# Varying a helical minibinder against a ribonuclease P protein

The target was the ribonuclease P protein component from Chloroflexota.

Target sequence: MHKKHRLRANADIERLRREGRSQAHPLLVILMLPNDREISRFGFAVGRRIGNAARRNQIKRRMREAVRHRLARQEVSSGWDVLLIARRPIAEASYQQVDEAIGLLLRRAKLVNEGLL

Starting binder: DEEFEYFVGKSYIELSESGDEEIANAGDKAHNLLIEIMSGKLSEKEKEEHKSEIRKIIKEYKEKLAKLNQ

Backbone model:
């Protein structure tokens, strides 16, 4: 995923956790807030409850790829800070299930460019 | 209702990231009930019963978390 789309600062992530609007899915939760930028930024959280370090890194890579290909296809609206938080069932999900979950959440959150659909 | 979903989502994050397994499991339970509400398969009575149970779980376990953090 391109560096400009990475949400990295702890203060920004903590603000999302406190103030972000959330939407629910069986595999993950999306948090979002408007930002003052021309691009959207994405962070990914996979807690220790999900699995060992190798498993958590694999899950995080899958979540990043699901977002990356949508950004590359210009399917994502600009101006949002977004945190995707894995729920325990994601550990048993396939990549396709993770990808579909993220697509559904982005659409429900109105983060999808409808002109490209 | 968006306000209720927002309330449950925020509470889920707080409970699930608490570091306590029992409190995190309660967060999972509350969130699973929310998913059932959103499924479109529940009657209005069943939705209200689920909302009541969610509020009870969240209240109880936020109080428990607050005591652990004292």
């Amino acid at each position: 995923m391109h560096k400009k789309h990475r949400l990295r600062a702890n203060a920004d992530i903590e603000r999302l956790r406190r103030e972000g609007r959330s939407q629910a899915h069986p595999l993950l939760v999306i948090l979002m807030l408007p930002n003052d930028r021309e691009i959207s930024r994405f962070g990914f959280a996979v807690g220790r409850r999900i699995g060992n370090a190798a498993r958590r890194n694999q899950i995080k890579r899958r979540m990043r790829e699901a977002v990356r290909h949508r950004l590359a296809r210009q399917e994502v609206s600009s101006g949002w800070d977004v945190l995707l938080i894995a729920r325990r069932p994601i550990a048993e999900a396939s990549y396709q299930q993770v990808d579909e979950a993220i697509g559904l959440l982005l659409r429900r959150a109105k983060l999808v460019n409808e002109g490209l659909l | 209702d968006e306000e209720f979903e927002y309330f449950v989502g925020k509470s889920y994050i707080e409970l699930s990231e608490s570091g306590d397994e029992e409190i995190a499991n309660a967060g999972d339970k509350a969130h699973n009930l929310l998913i059932e509400i959103m499924s479109g398969k529940l009657s209005e009575k069943e939705k209200e019963e689920h909302k009541s149970e969610i509020r009870k779980i969240i209240k109880e376990y936020k109080e428990k978390l607050a005591k652990l953090n004292q």

All structures and effects on binding described here came from computation, and none was measured in an experiment.

## The binder's helices and the target's Arg21 strand

Trial 1 combined Glu5Ser and Ala24Trp, and the variant was predicted to lose affinity. The binder's Glu5 had hydrogen-bonded to the backbone of target Ala24 and formed a salt bridge with target Arg108, while binder Ala24 had rested against target Arg49. The variant could not be placed reliably, so its contacts were unknown. Serine may have been too short, or tryptophan too bulky.

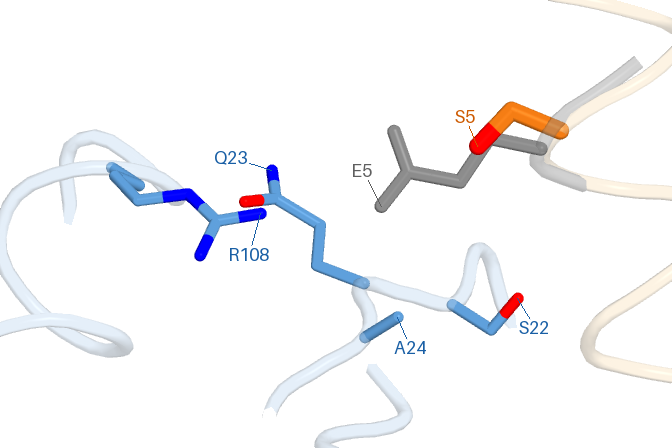
Glu5Ser, laid onto the earlier design's pose near target Ser22, Ala24 and Arg108, with the old side chain gray, the new one orange and target residues blue. Throughout, dashed lines are the polar contacts of just the one model drawn; the text goes by what most predictions agree on, which may be fewer bonds.

With Tyr6Phe and Tyr12His, in trial 2, the modelled interaction weakened against the starting baseline. On the binder's first helix, Tyr6 had lain against target Arg21, and Tyr12 against target Val29 and Arg87. One replacement removed a hydroxyl and the other brought in a smaller, more polar ring, but without a dependable model of the complex I could not tell which mattered.

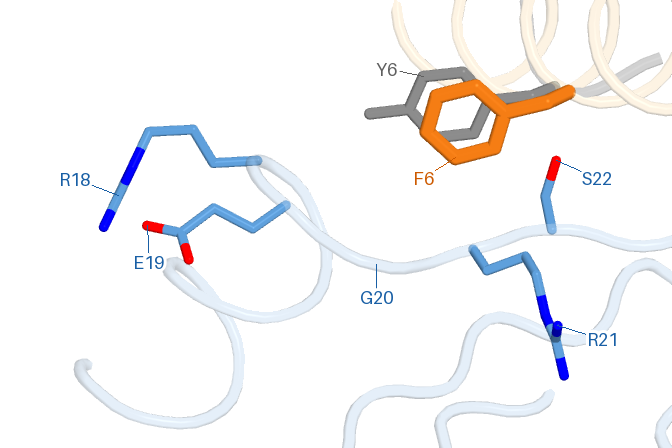
Tyr6Phe beside target residues Arg18 to Ser22.

Trial 3 introduced Tyr6Trp and His31Tyr, and the predicted result was a large improvement in binding. Trp6 kept the contact with target Arg21 and added a hydrogen bond to the backbone of target Gly20. On the second helix, Tyr31 sat against target Ala24, Val29 and Arg87 as histidine had, but exchanged a hydrogen bond to Arg87 for one to the target's His25 backbone. Elsewhere, binder Glu5, Asn25 and Leu34 gained contacts with target Gln23, Arg49 and Ala24, respectively. The larger rings plausibly brought donors within reach of the target's main chain, though their contributions could not be separated. This variant became the baseline.

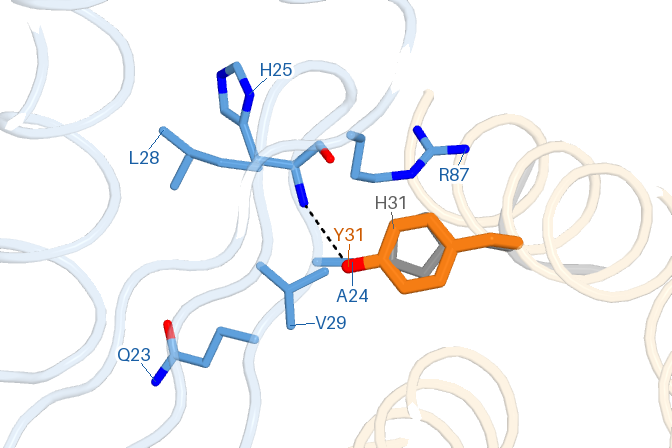
His31Tyr among target Ala24, His25, Leu28, Val29 and Arg87.

Gly9Pro with Gly19Asp, trial 4, showed a large loss in computed affinity. Binder Gly9 had only grazed target Ser22, and Pro9 made no persistent contact. Asp19, in a previously unengaged binder loop, formed a salt bridge with target Arg48. The first helix seemed to shift: Val8 met target Ser22 and Trp6 met target Met32, but Trp6 lost its bond to Gly20, and Glu5 let go of target Gln23 and the Ala24 backbone. The new contacts apparently did not repay those losses.

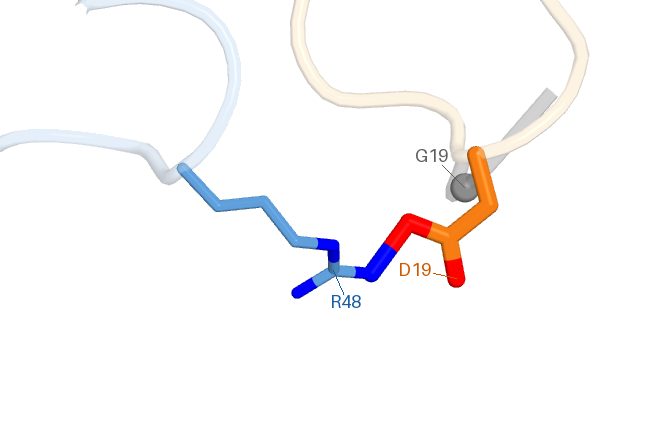
Gly19Asp with target Arg48.

## Around the target's Arg49, Arg87 and Arg88

In trial 5, Tyr12Ile and Glu21Asp left the modelled interaction far weaker than the baseline's. Binder Tyr12 had covered target Val29 and Arg87, and binder Glu21, paired with target Arg88 at the start, now paired with Arg49. No trustworthy arrangement emerged for the variant. Isoleucine lacks a flat ring to lay against arginine, and aspartate keeps the charge with less reach, so either could have contributed.

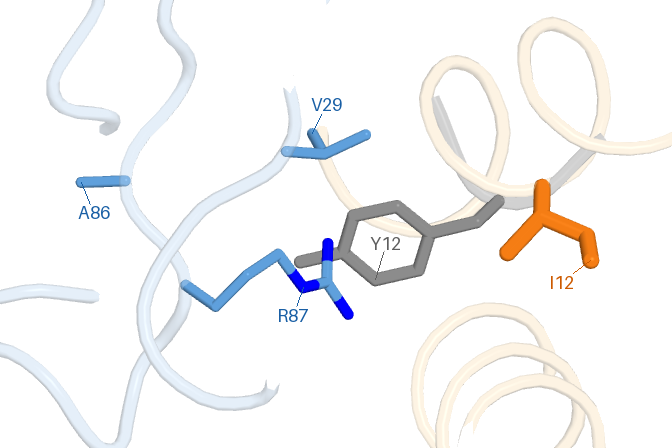
Tyr12Ile beside target Val29, Ala86 and Arg87.

Taking on Glu21Arg and Tyr31Arg in trial 6 was predicted to cost the binder heavily. Gone were the acid that paired with target Arg49 and the ring that lay against target Ala24, Val29 and Arg87. The variant's position was uncertain, but repulsion was a reasonable suspicion, since both new positive charges replaced residues facing target arginines.

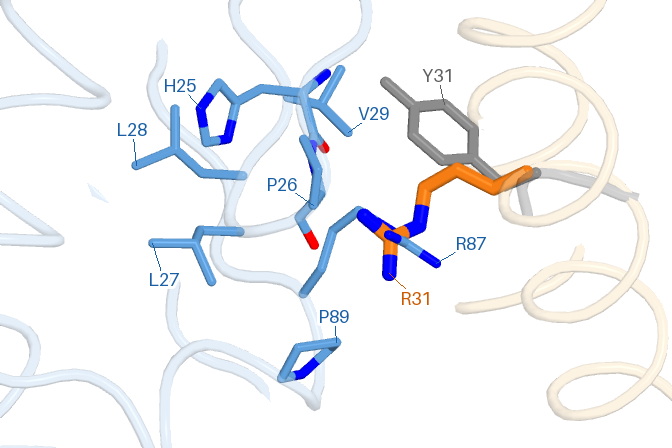
Tyr31Arg, laid onto the earlier design's pose near target His25, Val29 and Arg87.

Trial 7, Glu21Leu with Asp28Ser, also gave a steep fall in predicted affinity. Binder Asp28 had formed salt bridges with target Arg49, Arg87 and Arg88, alongside Glu21's bridge to Arg49. The model found no convincing placement for the variant, and I inferred that neutral side chains left this positive patch poorly compensated.

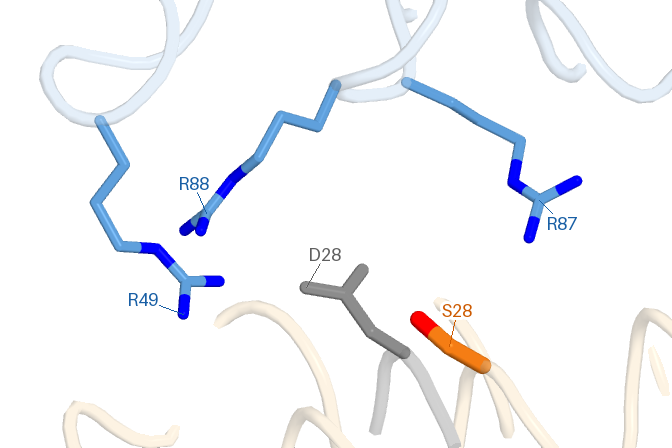
Asp28Ser with target Arg49, Arg87 and Arg88.

The Glu5Asp and Ala24Val variant of trial 8 lost much of the baseline's computed strength. Binder Glu5 had touched target Gln23 and Ala24 and bonded to the latter's backbone, while binder Ala24 met target Arg49. The new contacts could not be established. As in trial 1, position 5 had shortened while position 24 grew, leaving lost reach and crowding as competing explanations. Valine also suits a helix less well than alanine.

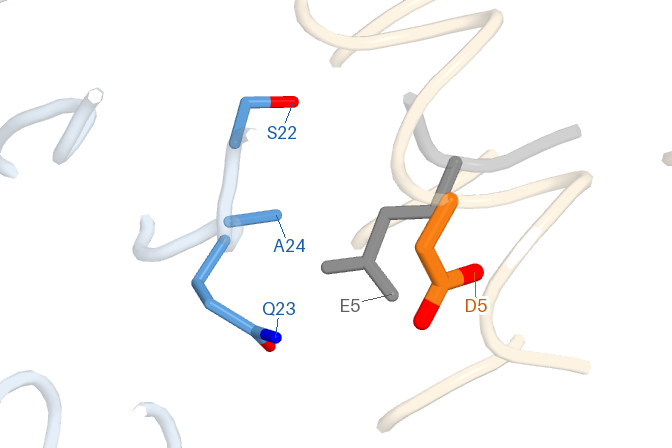
Glu5Asp beside target Ser22, Gln23 and Ala24.

For Glu21Gln with Asn32Ile, trial 9, the prediction was much poorer binding. Glutamine kept the length of binder Glu21 without the charge for its salt bridge to target Arg49, and isoleucine could not reproduce binder Asn32's hydrogen bond to target Arg87. These polar losses were plausible causes, although the complex was too uncertain to check them.

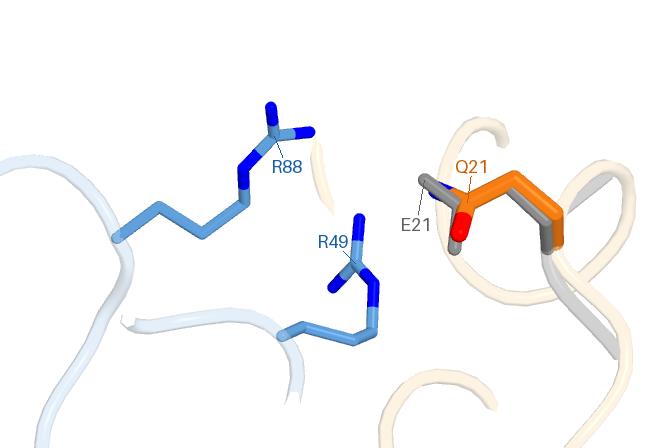
Glu21Gln, laid onto the earlier design's pose near target Arg49 and Arg88.

## The target's surface from Gly20 to Leu31

Trial 10 paired Trp6Asp with Gly9Pro and produced a large gain in predicted affinity. Asp6 gave up tryptophan's bond to target Gly20 but stayed against target Arg21. It hydrogen-bonded to both the backbone and side chain of target Ser22, and its own backbone bonded to that serine too. Pro9 now nestled against target Ser22 and Ala24, where glycine had scarcely made contact.

Binder Lys10 moved its hydrogen bond from the target's Arg18 backbone to that of Gly20. Binder Tyr31 added packing against target His25 and a bond to the Leu28 backbone, while Glu5 lost its Gln23 contact and Ala24 bond. Proline had been part of a losing pair in trial 4, so its effect may depend on a small neighbor at position 6, or Asp19 may have caused that earlier loss. Asp6 and Pro9 joined Tyr31 in the new baseline.

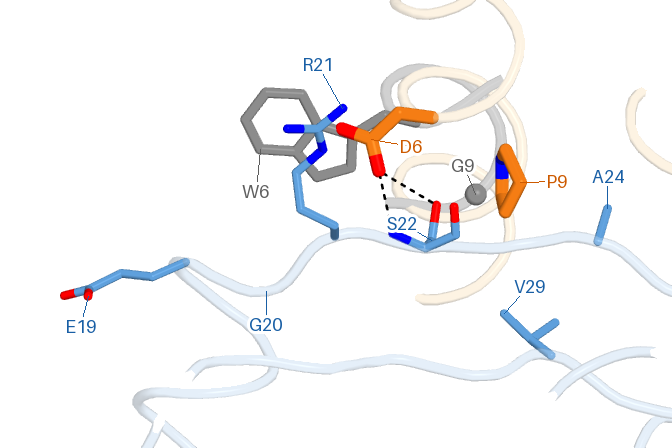
Trp6Asp and Gly9Pro near target Gly20, Arg21, Ser22 and Ala24.

With Tyr31Phe and Leu34Tyr, in trial 11, the modelled interaction weakened sharply. Phe31 still lay against target Ala24, Val29 and Arg87, but lost the His25 packing and the bonds to the target's His25 and Leu28 backbone. Tyr34 pressed on target Ala24, which leucine had only brushed. Binder Pro9 lost that same alanine, and Asp6 lost its main-chain bond to target Ser22, though Lys10 regained Arg18. The missing hydroxyl at position 31 was a likely cause, but the bulkier Tyr34 could also have disturbed the fit.

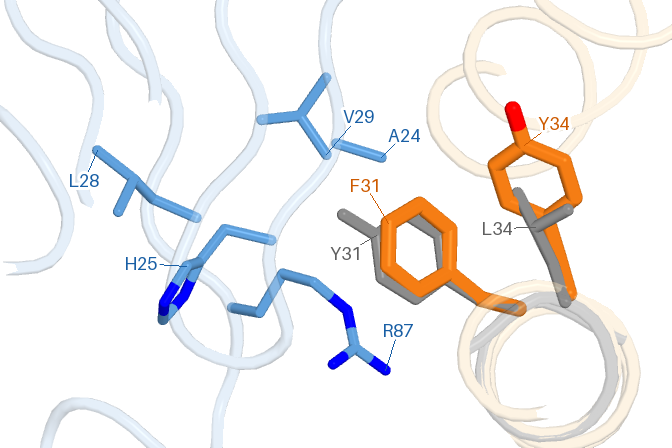
Tyr31Phe and Leu34Tyr with target Ala24, His25, Leu28, Val29 and Arg87.

Putting Glu2Lys and Lys10Gln into the binder in trial 12 reduced predicted binding. Position 2 had no lasting contact with the target either way, and Gln10 kept lysine's hydrogen bond to the target's Gly20 backbone. The contacts did not explain the loss.

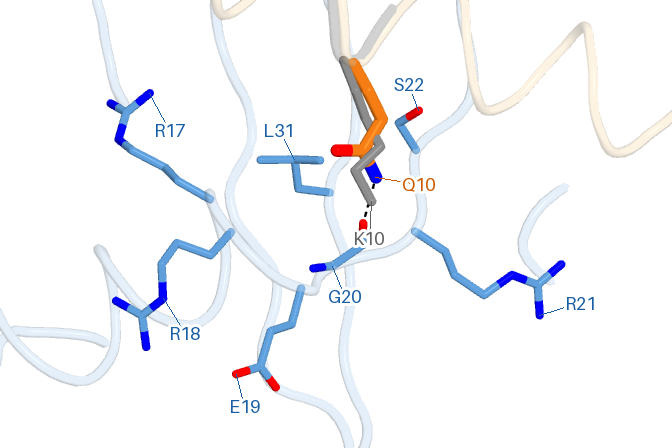
Lys10Gln near target Arg18, Gly20 and Arg21.

Trial 13, Ile13Gln with Asn25Tyr, came out far lower in computed affinity. Binder Ile13 had packed against target Leu31 and Ile85, whereas glutamine retained only Ile85. Tyr25 lost asparagine's hydrogen bond to target Arg49 and found no stable partner, and binder Tyr31 lost its bond to target Leu28. A polar amide probably suited the hydrophobic patch poorly, though the changes on the second helix may have mattered as much.

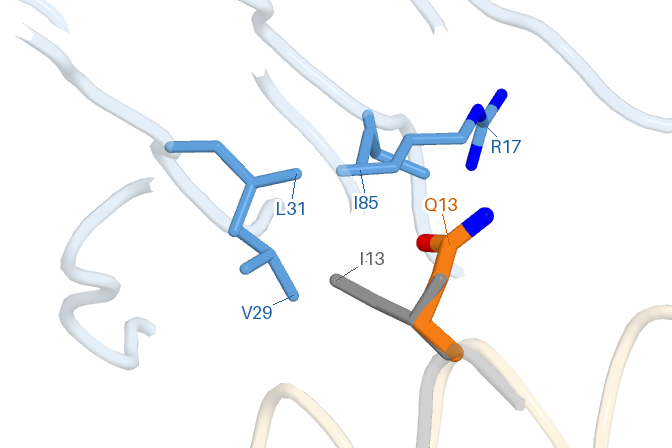
Ile13Gln with target Arg17, Val29, Leu31 and Ile85.

## The Ser22 site and neighboring helix contacts

Asp6Tyr and Ile35Gly, in trial 14, made the predicted interaction much weaker than the baseline's. Binder Asp6 had been bonded to target Ser22, and binder Ile35 had rested on target His25 and Pro26. The variant had no well-defined binding mode. Tyrosine had been accommodated in the starting design but might fit less well alongside Pro9, while glycine removed a packing side chain and tends to destabilize helices.

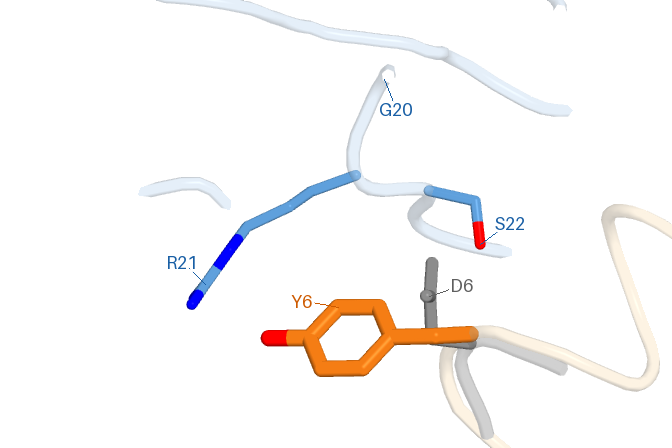
Asp6Tyr beside target Gly20, Arg21 and Ser22.

In trial 15, Asp6Glu with Glu21Lys led to a loss of modelled binding. Glu6 kept the contact with target Arg21 and the bond to the Ser22 backbone, but not aspartate's other bonds to that serine. Binder Lys21 had no steady partner, so the bridge to target Arg49 was gone. Binder Pro9 lost target Ala24 and Tyr31 lost its Leu28 bond, while Lys10 recovered Arg18. Both the extra length at position 6 and the charge reversal at 21 were credible causes.

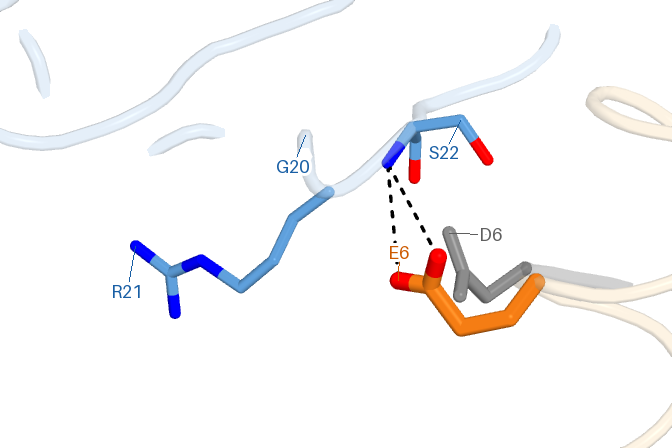
Asp6Glu beside target Gly20, Arg21 and Ser22.

Trial 16, Asp6Asn with Arg55Lys, left predicted affinity about the same. Asn6 reproduced aspartate's contacts with target Arg21 and Ser22, and binder Lys10 added a bond to the target's Arg18 backbone. Position 55, on the binder's third helix, made no regular target contact before or after. This suggested that size and hydrogen-bonding geometry mattered more than charge at position 6. The baseline kept Asp6 and Arg55.

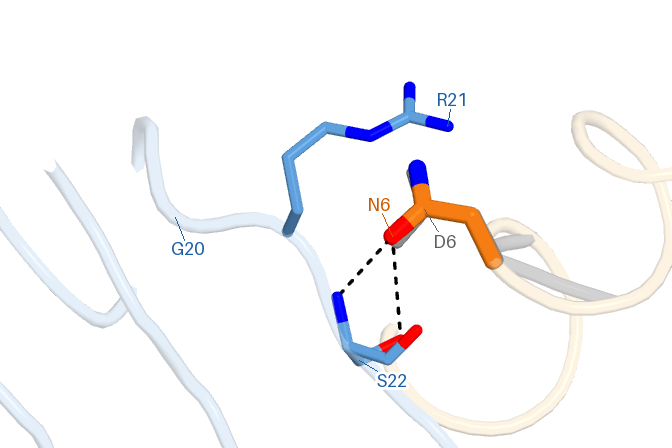
Asp6Asn beside target Gly20, Arg21 and Ser22.

The Ser16Leu and Leu34Ile variant of trial 17 fell far below the baseline in computed strength. Binder Ser16 had only skimmed target Arg49, and binder Leu34 target Ala24. The variant could not be positioned with any certainty, and such marginal contacts did not account for so large a loss.

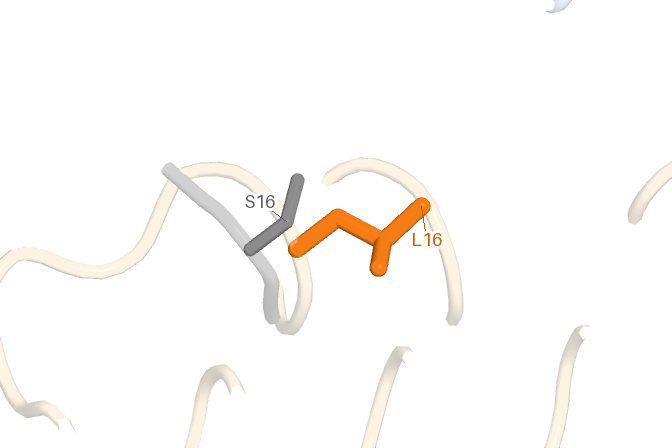
Ser16Leu, with no target residue close enough to be drawn.

With Asp6Gln and Tyr31Gln, trial 18, the binder was expected to bind much more weakly. Gln6 packed against target Arg21 and Ser22 and kept side-chain hydrogen bonds to the serine, but the bond from its own backbone disappeared. Gln31 touched only target Arg87, losing tyrosine's other packing and its bonds to His25 and Leu28. Binder Pro9 again lost target Ala24. The missing ring looked like the larger change, although it was not tested alone.

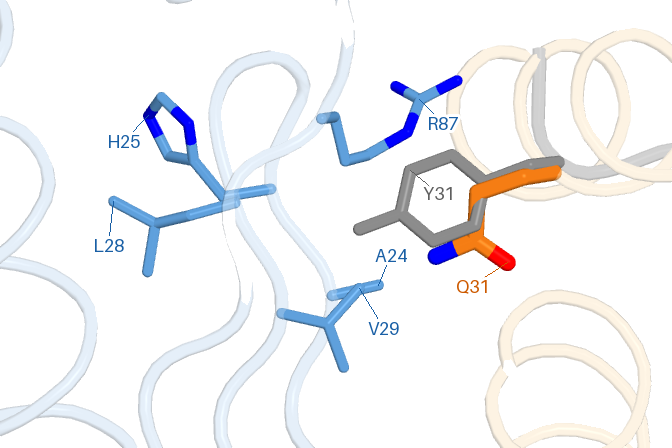
Tyr31Gln among target Ala24, His25, Leu28, Val29 and Arg87.

## The interface as a whole

The best design was the trial 10 variant, which differed from the start by Tyr6Asp, Gly9Pro and His31Tyr. Its interface was modelled with confidence, and it was predicted to bind far better than the starting design.

Final binder: DEEFEDFVPKSYIELSESGDEEIANAGDKAYNLLIEIMSGKLSEKEKEEHKSEIRKIIKEYKEKLAKLNQ

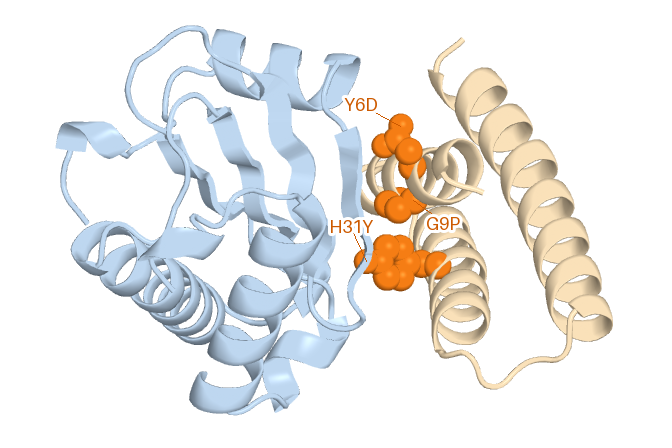
The whole final complex, with the target pale blue, the binder pale orange and side chains that differ from the start as orange spheres.

Because replacements came in pairs, each preference was an inference. On the binder's first helix, the predictions favored a short hydrogen-bonding residue at position 6, aspartate or asparagine, for target Ser22, together with Pro9 against target Ser22 and Ala24. They favored keeping aromatic Tyr12 over target Val29 and Arg87, and hydrophobic Ile13 on target Leu31 and Ile85. Binder Lys10 and Glu17 supplied polar contacts to target Gly20 and Arg17, respectively.

On the second helix, the predictions favored tyrosine at position 31, with a ring for packing and a hydroxyl for the target's His25 and Leu28 backbone, and Ile35 against target His25 and Pro26. The target's Arg49, Arg87 and Arg88 were best met by acidic Glu21 and Asp28, supported by polar Asn25 and Asn32 and a small Ala24. The predictions argued against removing or reversing those negative charges, enlarging binder positions 24 and 25, lengthening position 6 alongside Pro9, or giving up either the ring or the hydroxyl of Tyr31.